# Fitting a minibinder to a Streptomyces transposase

A protein surface crowded with arginine poses a particular chemical problem. Its long, flexible side chains are well solvated, so a binder must repay the cost of displacing water with well-placed salt bridges and close packing. Here that surface, which also carries nonpolar and aromatic residues, belongs to a Streptomyces protein containing an IS116/IS110/IS902 transposase C-terminal domain. Every structure and binding outcome below comes from prediction, and none is measured.

Target sequence, possibly one domain of the protein: MAVLVRTCAQFTDARGREEVGEESVVQATRITLGLPVHRIGQLSEEIRNVDARLTRLVERRAPQLLDVVGIGPDTAVALLITVGDNPERLDSEASFAALCGVSPVERSSGRRQFRRLNRGGDRQANAALHRIVFTRLRVDPRAQDHYERRIEEGRTRREIVRCLKRYAAREVFHLVKQLRPAPRS

Starting 71-residue minibinder: DKFLELAEAAREIYENSGTPEEFEENLFDYIKENGLVKPKWEEDAEDMMEEQIGWDDFDLEEAISLLKLFI

Predicted structure:
């Protein structure tokens, strides 16, 4: 499961500049190339084929994820695999945030925190949230304004990013919470 | 382009570094010397990499792909 998701994400990342839509991948390919146009066409077609397969998978399970700024098909698949592997963690926002390694009460930063996440969390879900947040920081003025305001208040970049990852996790939670197989009694 | 140069450098530096601290220091020295990420994101990129190397199941290629966010 994780290997398959990682392979898809790596394939997309190797060719695309963003995880957000097919147009971004095509434009980034055209802008960044020293390659002949024919070879670009071949690689672009392969990327479109993978993206189409991932998009169909997401549309079957949770099409609403693709409407979120910063979520492309591979990020959405990564999150759906996490949800499928951990259906009990959809009981609450807090449980889902902990699964993604972004709980609001974290005293430590660094290795101890991430080892706890590795034991009770999912590295791929955490990485997916990282992609969402920094895509937003590149393209979304609301995220940009939030980030700059917190810097001016004296917050560390690590604290700000963690907060933005929690917001993204909350959005994702509300879009996928209906996917759980049964409510807890 | 900058991402391909960064990815190749990161792989080489990873192979030649004996500790995670050495890897991070050498990588970001190289990034700064060569302007491979936007200056405003250099600290964010370094924070991201420190987070990634802290996972027991650290994956170099996934961490490299995340560096693209800062170019």
């Amino acid at each position: 499961m994780a290997v398959l998701v990682r392979t898809c994400a790596q394939f997309t990342d190797a060719r695309g500049r963003e995880e957000v839509g097919e147009e971004s991948v095509v434009q980034a390919t055209r802008i960044t190339l020293g390659l002949p146009v024919h070879r670009i066409g071949q690689l672009s077609e392969e990327i479109r084929n993978v993206d189409a397969r991932l998009t169909r998978l997401v549309e079957r399970r949770a099409p609403q994820l693709l409407d979120v700024v910063g979520i492309g098909p591979d990020t959405a698949v990564a999150l759906l695999i996490t949800v499928g592997d951990n259906p009990e963690r959809l009981d609450s926002e807090a449980s889902f945030a902990a699964l993604c390694g972004v709980s609001p009460v974290e005293r430590s930063s660094g290795r101890r925190q991430f080892r706890r996440l590795n034991r009770g969390g999912d590295r791929q879900a955490n990485a997916a949230l990282h992609r969402i947040v920094f895509t937003r920081l590149r393209v979304d003025p609301r995220a940009q304004d939030h980030y700059e305001r917190r810097i001016e208040e004296g917050r560390t970049r690590r604290e700000i990013v963690r907060c933005l990852k929690r917001y993204a996790a909350r959005e994702v939670f509300h879009l996928v919470k209906q996917l759980r197989p049964a409510p807890r009694s | 382009d900058k991402f391909l140069e960064l990815a190749e450098a990161a792989r080489e530096i990873y192979e030649n570094s004996g500790t995670p601290e050495e890897f991070e220091e050498n990588l970001f020295d190289y990034i700064k010397e060569n302007g491979l990420v936007k200056p405003k994101w250099e600290e964010d990129a370094e924070d991201m990499m420190e987070e990634q190397i802290g996972w027991d199941d650290f994956d170099l290629e996934e961490a490299i792909s995340l560096l693209k966010l800062f170019i």

The binder initially engages the target through helix 3, helix 4 and the loop between them. Acidic side chains meet target R123, R157, R158 and K165, while nonpolar ones lie against target H130, F134 and their neighbors. A script chooses the substitutions, all in the binder, and each variant is compared with the incumbent, the best design so far.

## L4E

Introduced into this binder, L4E is a predicted improvement for binding. Position 4 lies in helix 1 and has no steady target contact as either leucine or glutamate. The pose shifts, and extra negative charge may suit a basic target, but no direct contact explains the gain. This variant becomes the incumbent.

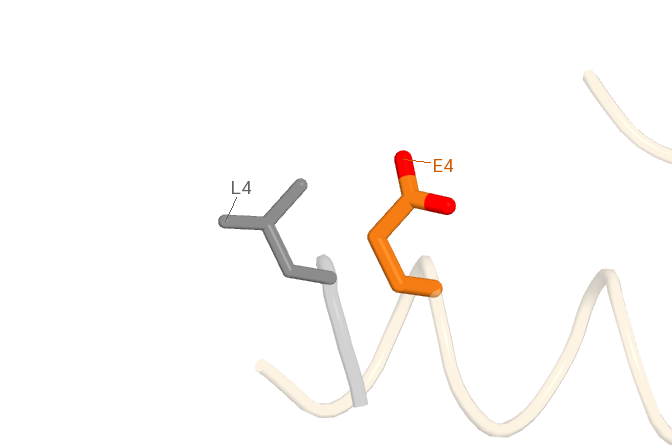
L4E has no target residue near enough to draw; throughout the close-ups, old side chains are gray, new ones orange and target residues blue. Each close-up shows one of several predicted models, with close polar atoms joined by dashes; the text follows the consensus of the predictions, so the two can differ.

## M48S

Next is M48S, which is predicted to reduce binding sharply. M48, in helix 3, packs against target H130, whereas the serine variant cannot be placed on the target with confidence. Small, polar serine probably fails to supply the nonpolar surface this spot needs, and M48 stays.

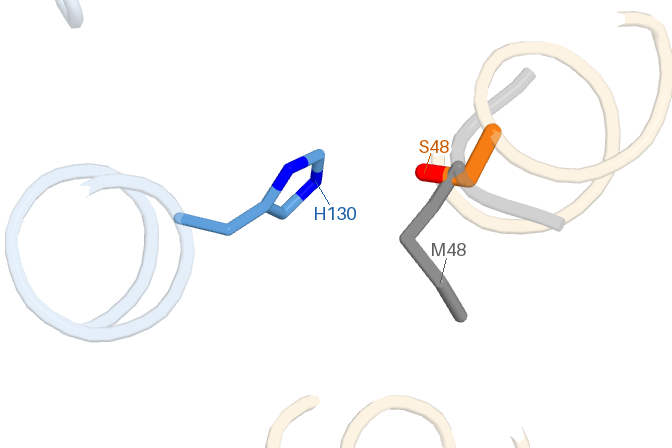
M48S, laid onto the earlier pose, beside target H130.

## E43Y

The E43Y variant is dropped, with far worse predicted binding. In helix 3, E43 lies along target R157 and forms a salt bridge with it, while tyrosine only grazes that arginine. An aromatic ring can stack on a guanidinium group, but here it apparently replaces neither the charge pairing nor the packing.

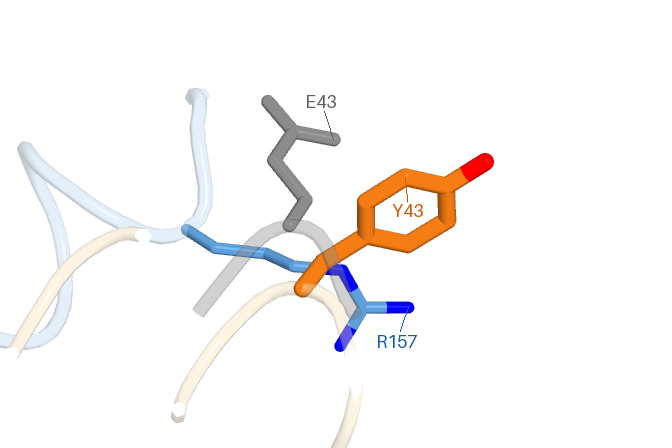
E43Y beside target R157.

## E50D+D57S

The sequence containing E50D+D57S is predicted to bind much more loosely. In the incumbent, E50 of helix 3 packs against target R112 and forms salt bridges with R112 and R158. Loop residue D57 holds target R123 through packing, a salt bridge and a backbone hydrogen bond.

The variant has no reliable pose and is discarded. Shortening one acid or removing the other could each be costly, and this pairing cannot separate them.

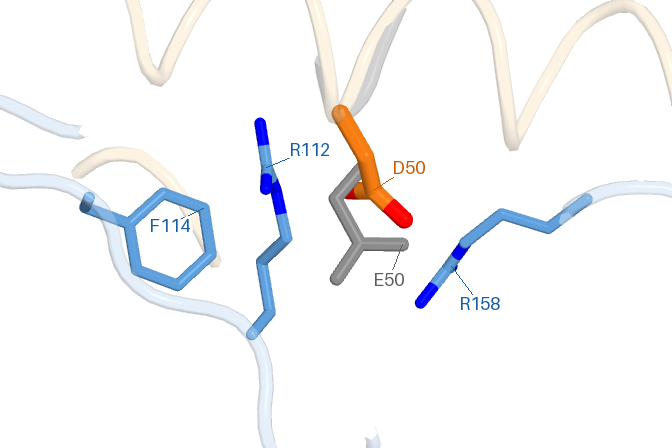
E50D, laid onto the earlier pose, with target R112, F114 and R158.

## E50G

On its own, E50G is a large setback for predicted binding. Glycine removes the carboxylate that pairs with target R112 and R158, and it also tends to destabilize helices. Either effect could explain why no dependable pose emerges. The incumbent keeps E50.

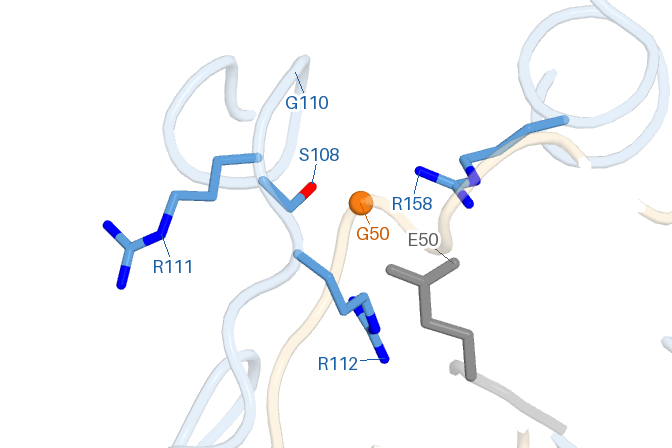
E50G, laid onto the earlier pose, near target R111, R112 and R158.

## P20L+I53E

P20L+I53E greatly reduces predicted binding. Neither P20 in helix 2 nor I53 in helix 3 touches the target steadily, yet the variant has no trustworthy placement. The contacts offer no explanation, though a disturbance of the binder's own fold is possible. Neither substitution is kept.

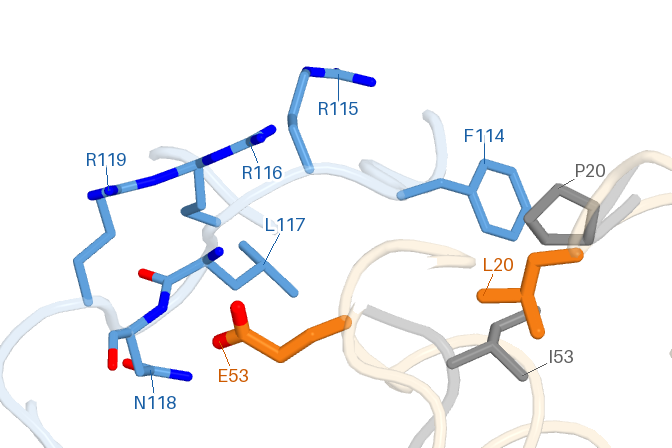
P20L+I53E, laid onto the earlier pose, with the target stretch from F114 to R119.

## Q52M+W55Y

The Q52M+W55Y variant is a keeper, predicted to bind better. Q52 in helix 3 only brushes target R123 and N126, whereas methionine packs against R123 and A127. In the loop, W55 spreads across target N118, G121, D122, R123 and N126; the smaller tyrosine keeps just R123 and N126. Binder E62 also gains packing against target A127.

Methionine plausibly suits the alanine methyl group and the aliphatic stem of the arginine, although the credit belongs to the pair. Both substitutions enter the incumbent.

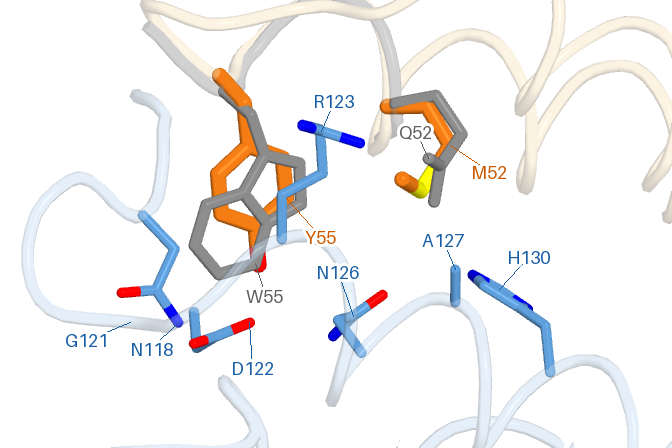
Q52M+W55Y with target R123, N126, A127 and their neighbors, the old binder laid onto the new pose.

## D44L

The sequence containing D44L is expected to bind more loosely. D44 in helix 3 packs against target F134 and R157, hydrogen-bonds to Y147 and forms a salt bridge with R157. Leucine retains only the packing on R157.

As the pose shifts, binder M48 gains contact with target F134 and binder W41 loses it. Despite the aromatic neighbors, this position seems to need a carboxylate's polar bonds, and D44 stays.

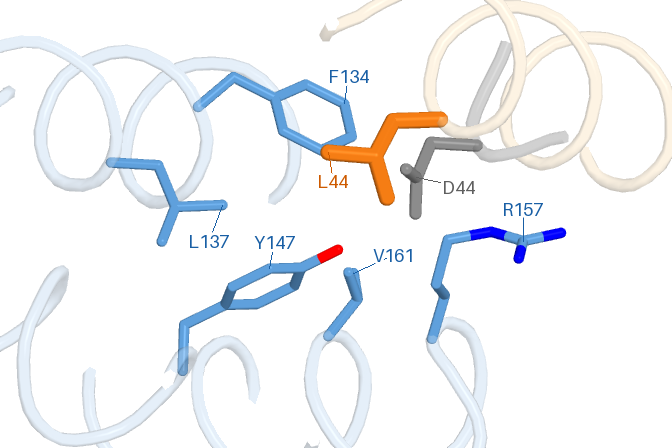
D44L among target F134, L137, Y147, R157 and V161.

## E4L+Y55W

Introduced together, E4L+Y55W is a major predicted setback. E4 has no steady target contact, Y55 packs against target R123 and N126, and the variant lacks a credible pose.

These reversions leave the starting sequence plus Q52M, so methionine alone does not appear to sustain the earlier gains. Tryptophan might fit poorly beside M52, or the charge at position 4 might matter. The incumbent keeps E4 and Y55.

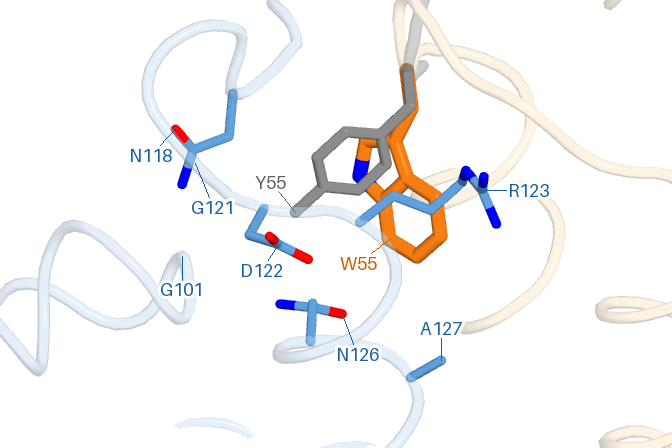
Y55W, laid onto the earlier pose, near target N118, D122, R123 and N126.

## E51R+S65N

For E51R+S65N, the prediction is severely reduced binding. E51 in helix 3 hydrogen-bonds to target N126 and H130 and forms a salt bridge with K165. S65 in helix 4 hydrogen-bonds to target R131.

No convincing pose remains, and the pair is rejected. Placing arginine opposite a lysine suggests repulsion, but the bulkier asparagine could also be responsible.

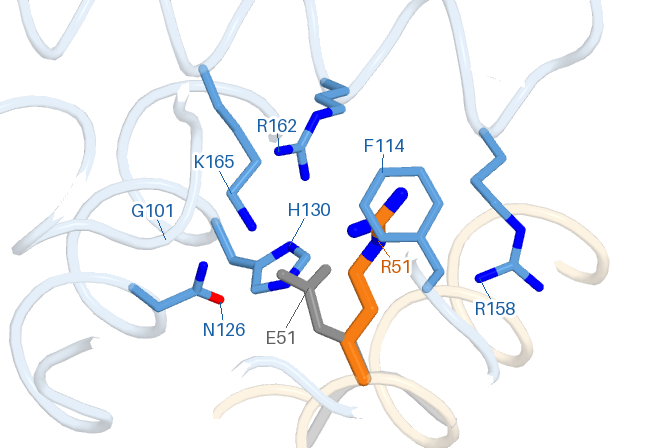
E51R, laid onto the earlier pose, near target N126, H130, R162 and K165.

## K40R

The K40R variant brings essentially no predicted gain or loss. Position 40 in helix 3 hydrogen-bonds to target R157 through the backbone, with either side chain. Exchanging one long, positive residue for another adds no contact, and the incumbent keeps lysine.

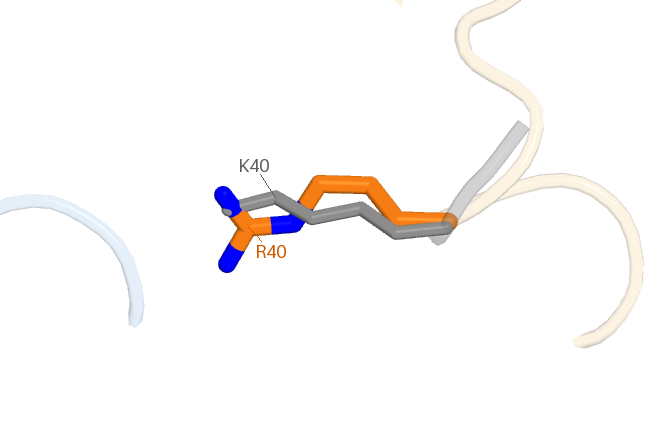
K40R, with no target residue close enough to draw.

## K68T

The sequence containing K68T is modelled as binding more loosely. Neither residue at this helix 4 position contacts the target steadily, but the pose shifts and neighboring L69 loses its packing against target F134. Threonine branches at its beta carbon and is a poorer helix former, so it may unsettle this segment. K68 stays.

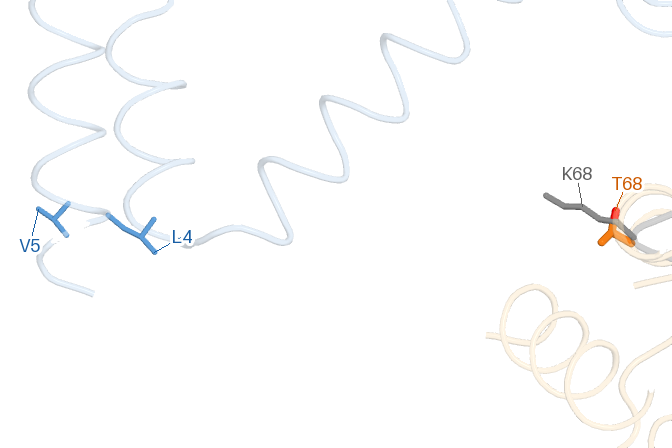
K68T near the target's L4 and V5.

## M48V+M49I

In this binder, M48V+M49I is a predicted improvement. Both positions are in helix 3. M48 packs against target H130, and valine keeps that contact while adding F134. Position 49 has no steady target contact before or after.

Taken with M48S, this suggests that nonpolar character matters more than length at position 48. I49 could still contribute indirectly, and both substitutions are carried forward.

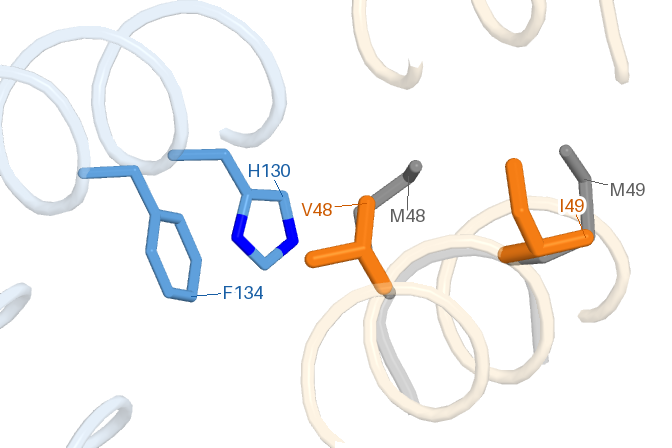
M48V+M49I with target H130 and F134.

## K40F

K40F enhances predicted binding. The backbone hydrogen bond to target R157 survives, the pose shifts, and phenylalanine adds packing against target Y147. Since arginine makes little difference here, the gain plausibly comes from aromatic contact, perhaps helped by removing a positive charge near R157. This variant becomes the incumbent.

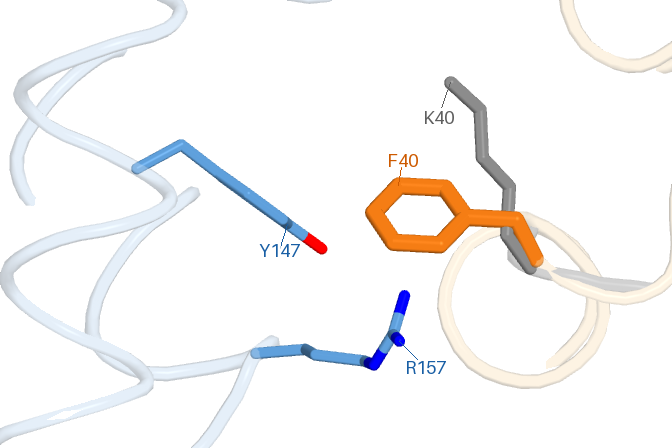
K40F with target Y147 and R157, the old binder laid onto the new pose.

## K38L+E50D

The K38L+E50D variant is dropped, as its predicted binding is far worse. Loop position 38 has no steady target contact with either residue, and D50 preserves the salt bridge that E50 makes with target R158. However, the pose shifts and binder M52 loses its packing against target A127.

The shorter acid may satisfy R158 at the expense of packing elsewhere, though K38L could also be the cause. A surviving salt bridge does not guarantee an intact interface.

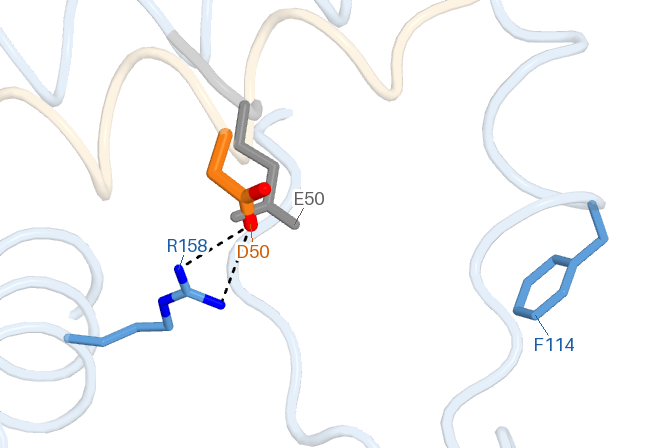
E50D with target F114 and R158.

## The resulting design

The best design overall carries L4E+K40F+M48V+M49I+Q52M+W55Y. It is predicted to bind far better than the start, and its interface is modelled with confidence.

Final sequence: DKFEELAEAAREIYENSGTPEEFEENLFDYIKENGLVKPFWEEDAEDVIEEMIGYDDFDLEEAISLLKLFI

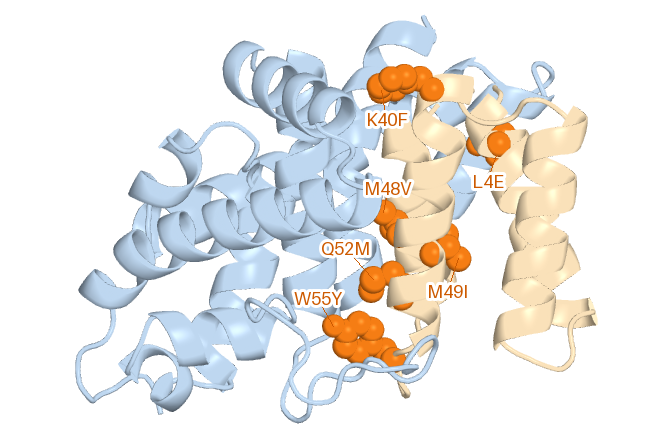
The whole final complex, with the target pale blue, the binder pale orange and side chains that differ from the start as orange spheres.

## What this target wants from a binder

The predictions favor acids facing the target's basic residues: binder E43 and D44 at R157, D47 and E50 at R158, E51 at K165, and D57 and E62 at R123. Single substitutions support keeping E43, D44 and E50; the others rest on modelled contacts or paired changes.

They also favor nonpolar cover for the patch among those charges. Binder W41, V48, L69 and F70 gather on target F134, and aromatic F40 meets Y147. M52 and Y55 together cover target R123, N126 and A127, while binder S65 and L66 give R131 a hydrogen bond and packing.

The models disfavor replacing interface acids with uncharged residues or putting serine at position 48. Shortening E50 and reversing the charge at position 51 are suspect, though each appears only alongside another substitution. Finally, positions without steady contacts deserve care, since predicted binding favors glutamate over leucine at position 4 and lysine over threonine at position 68.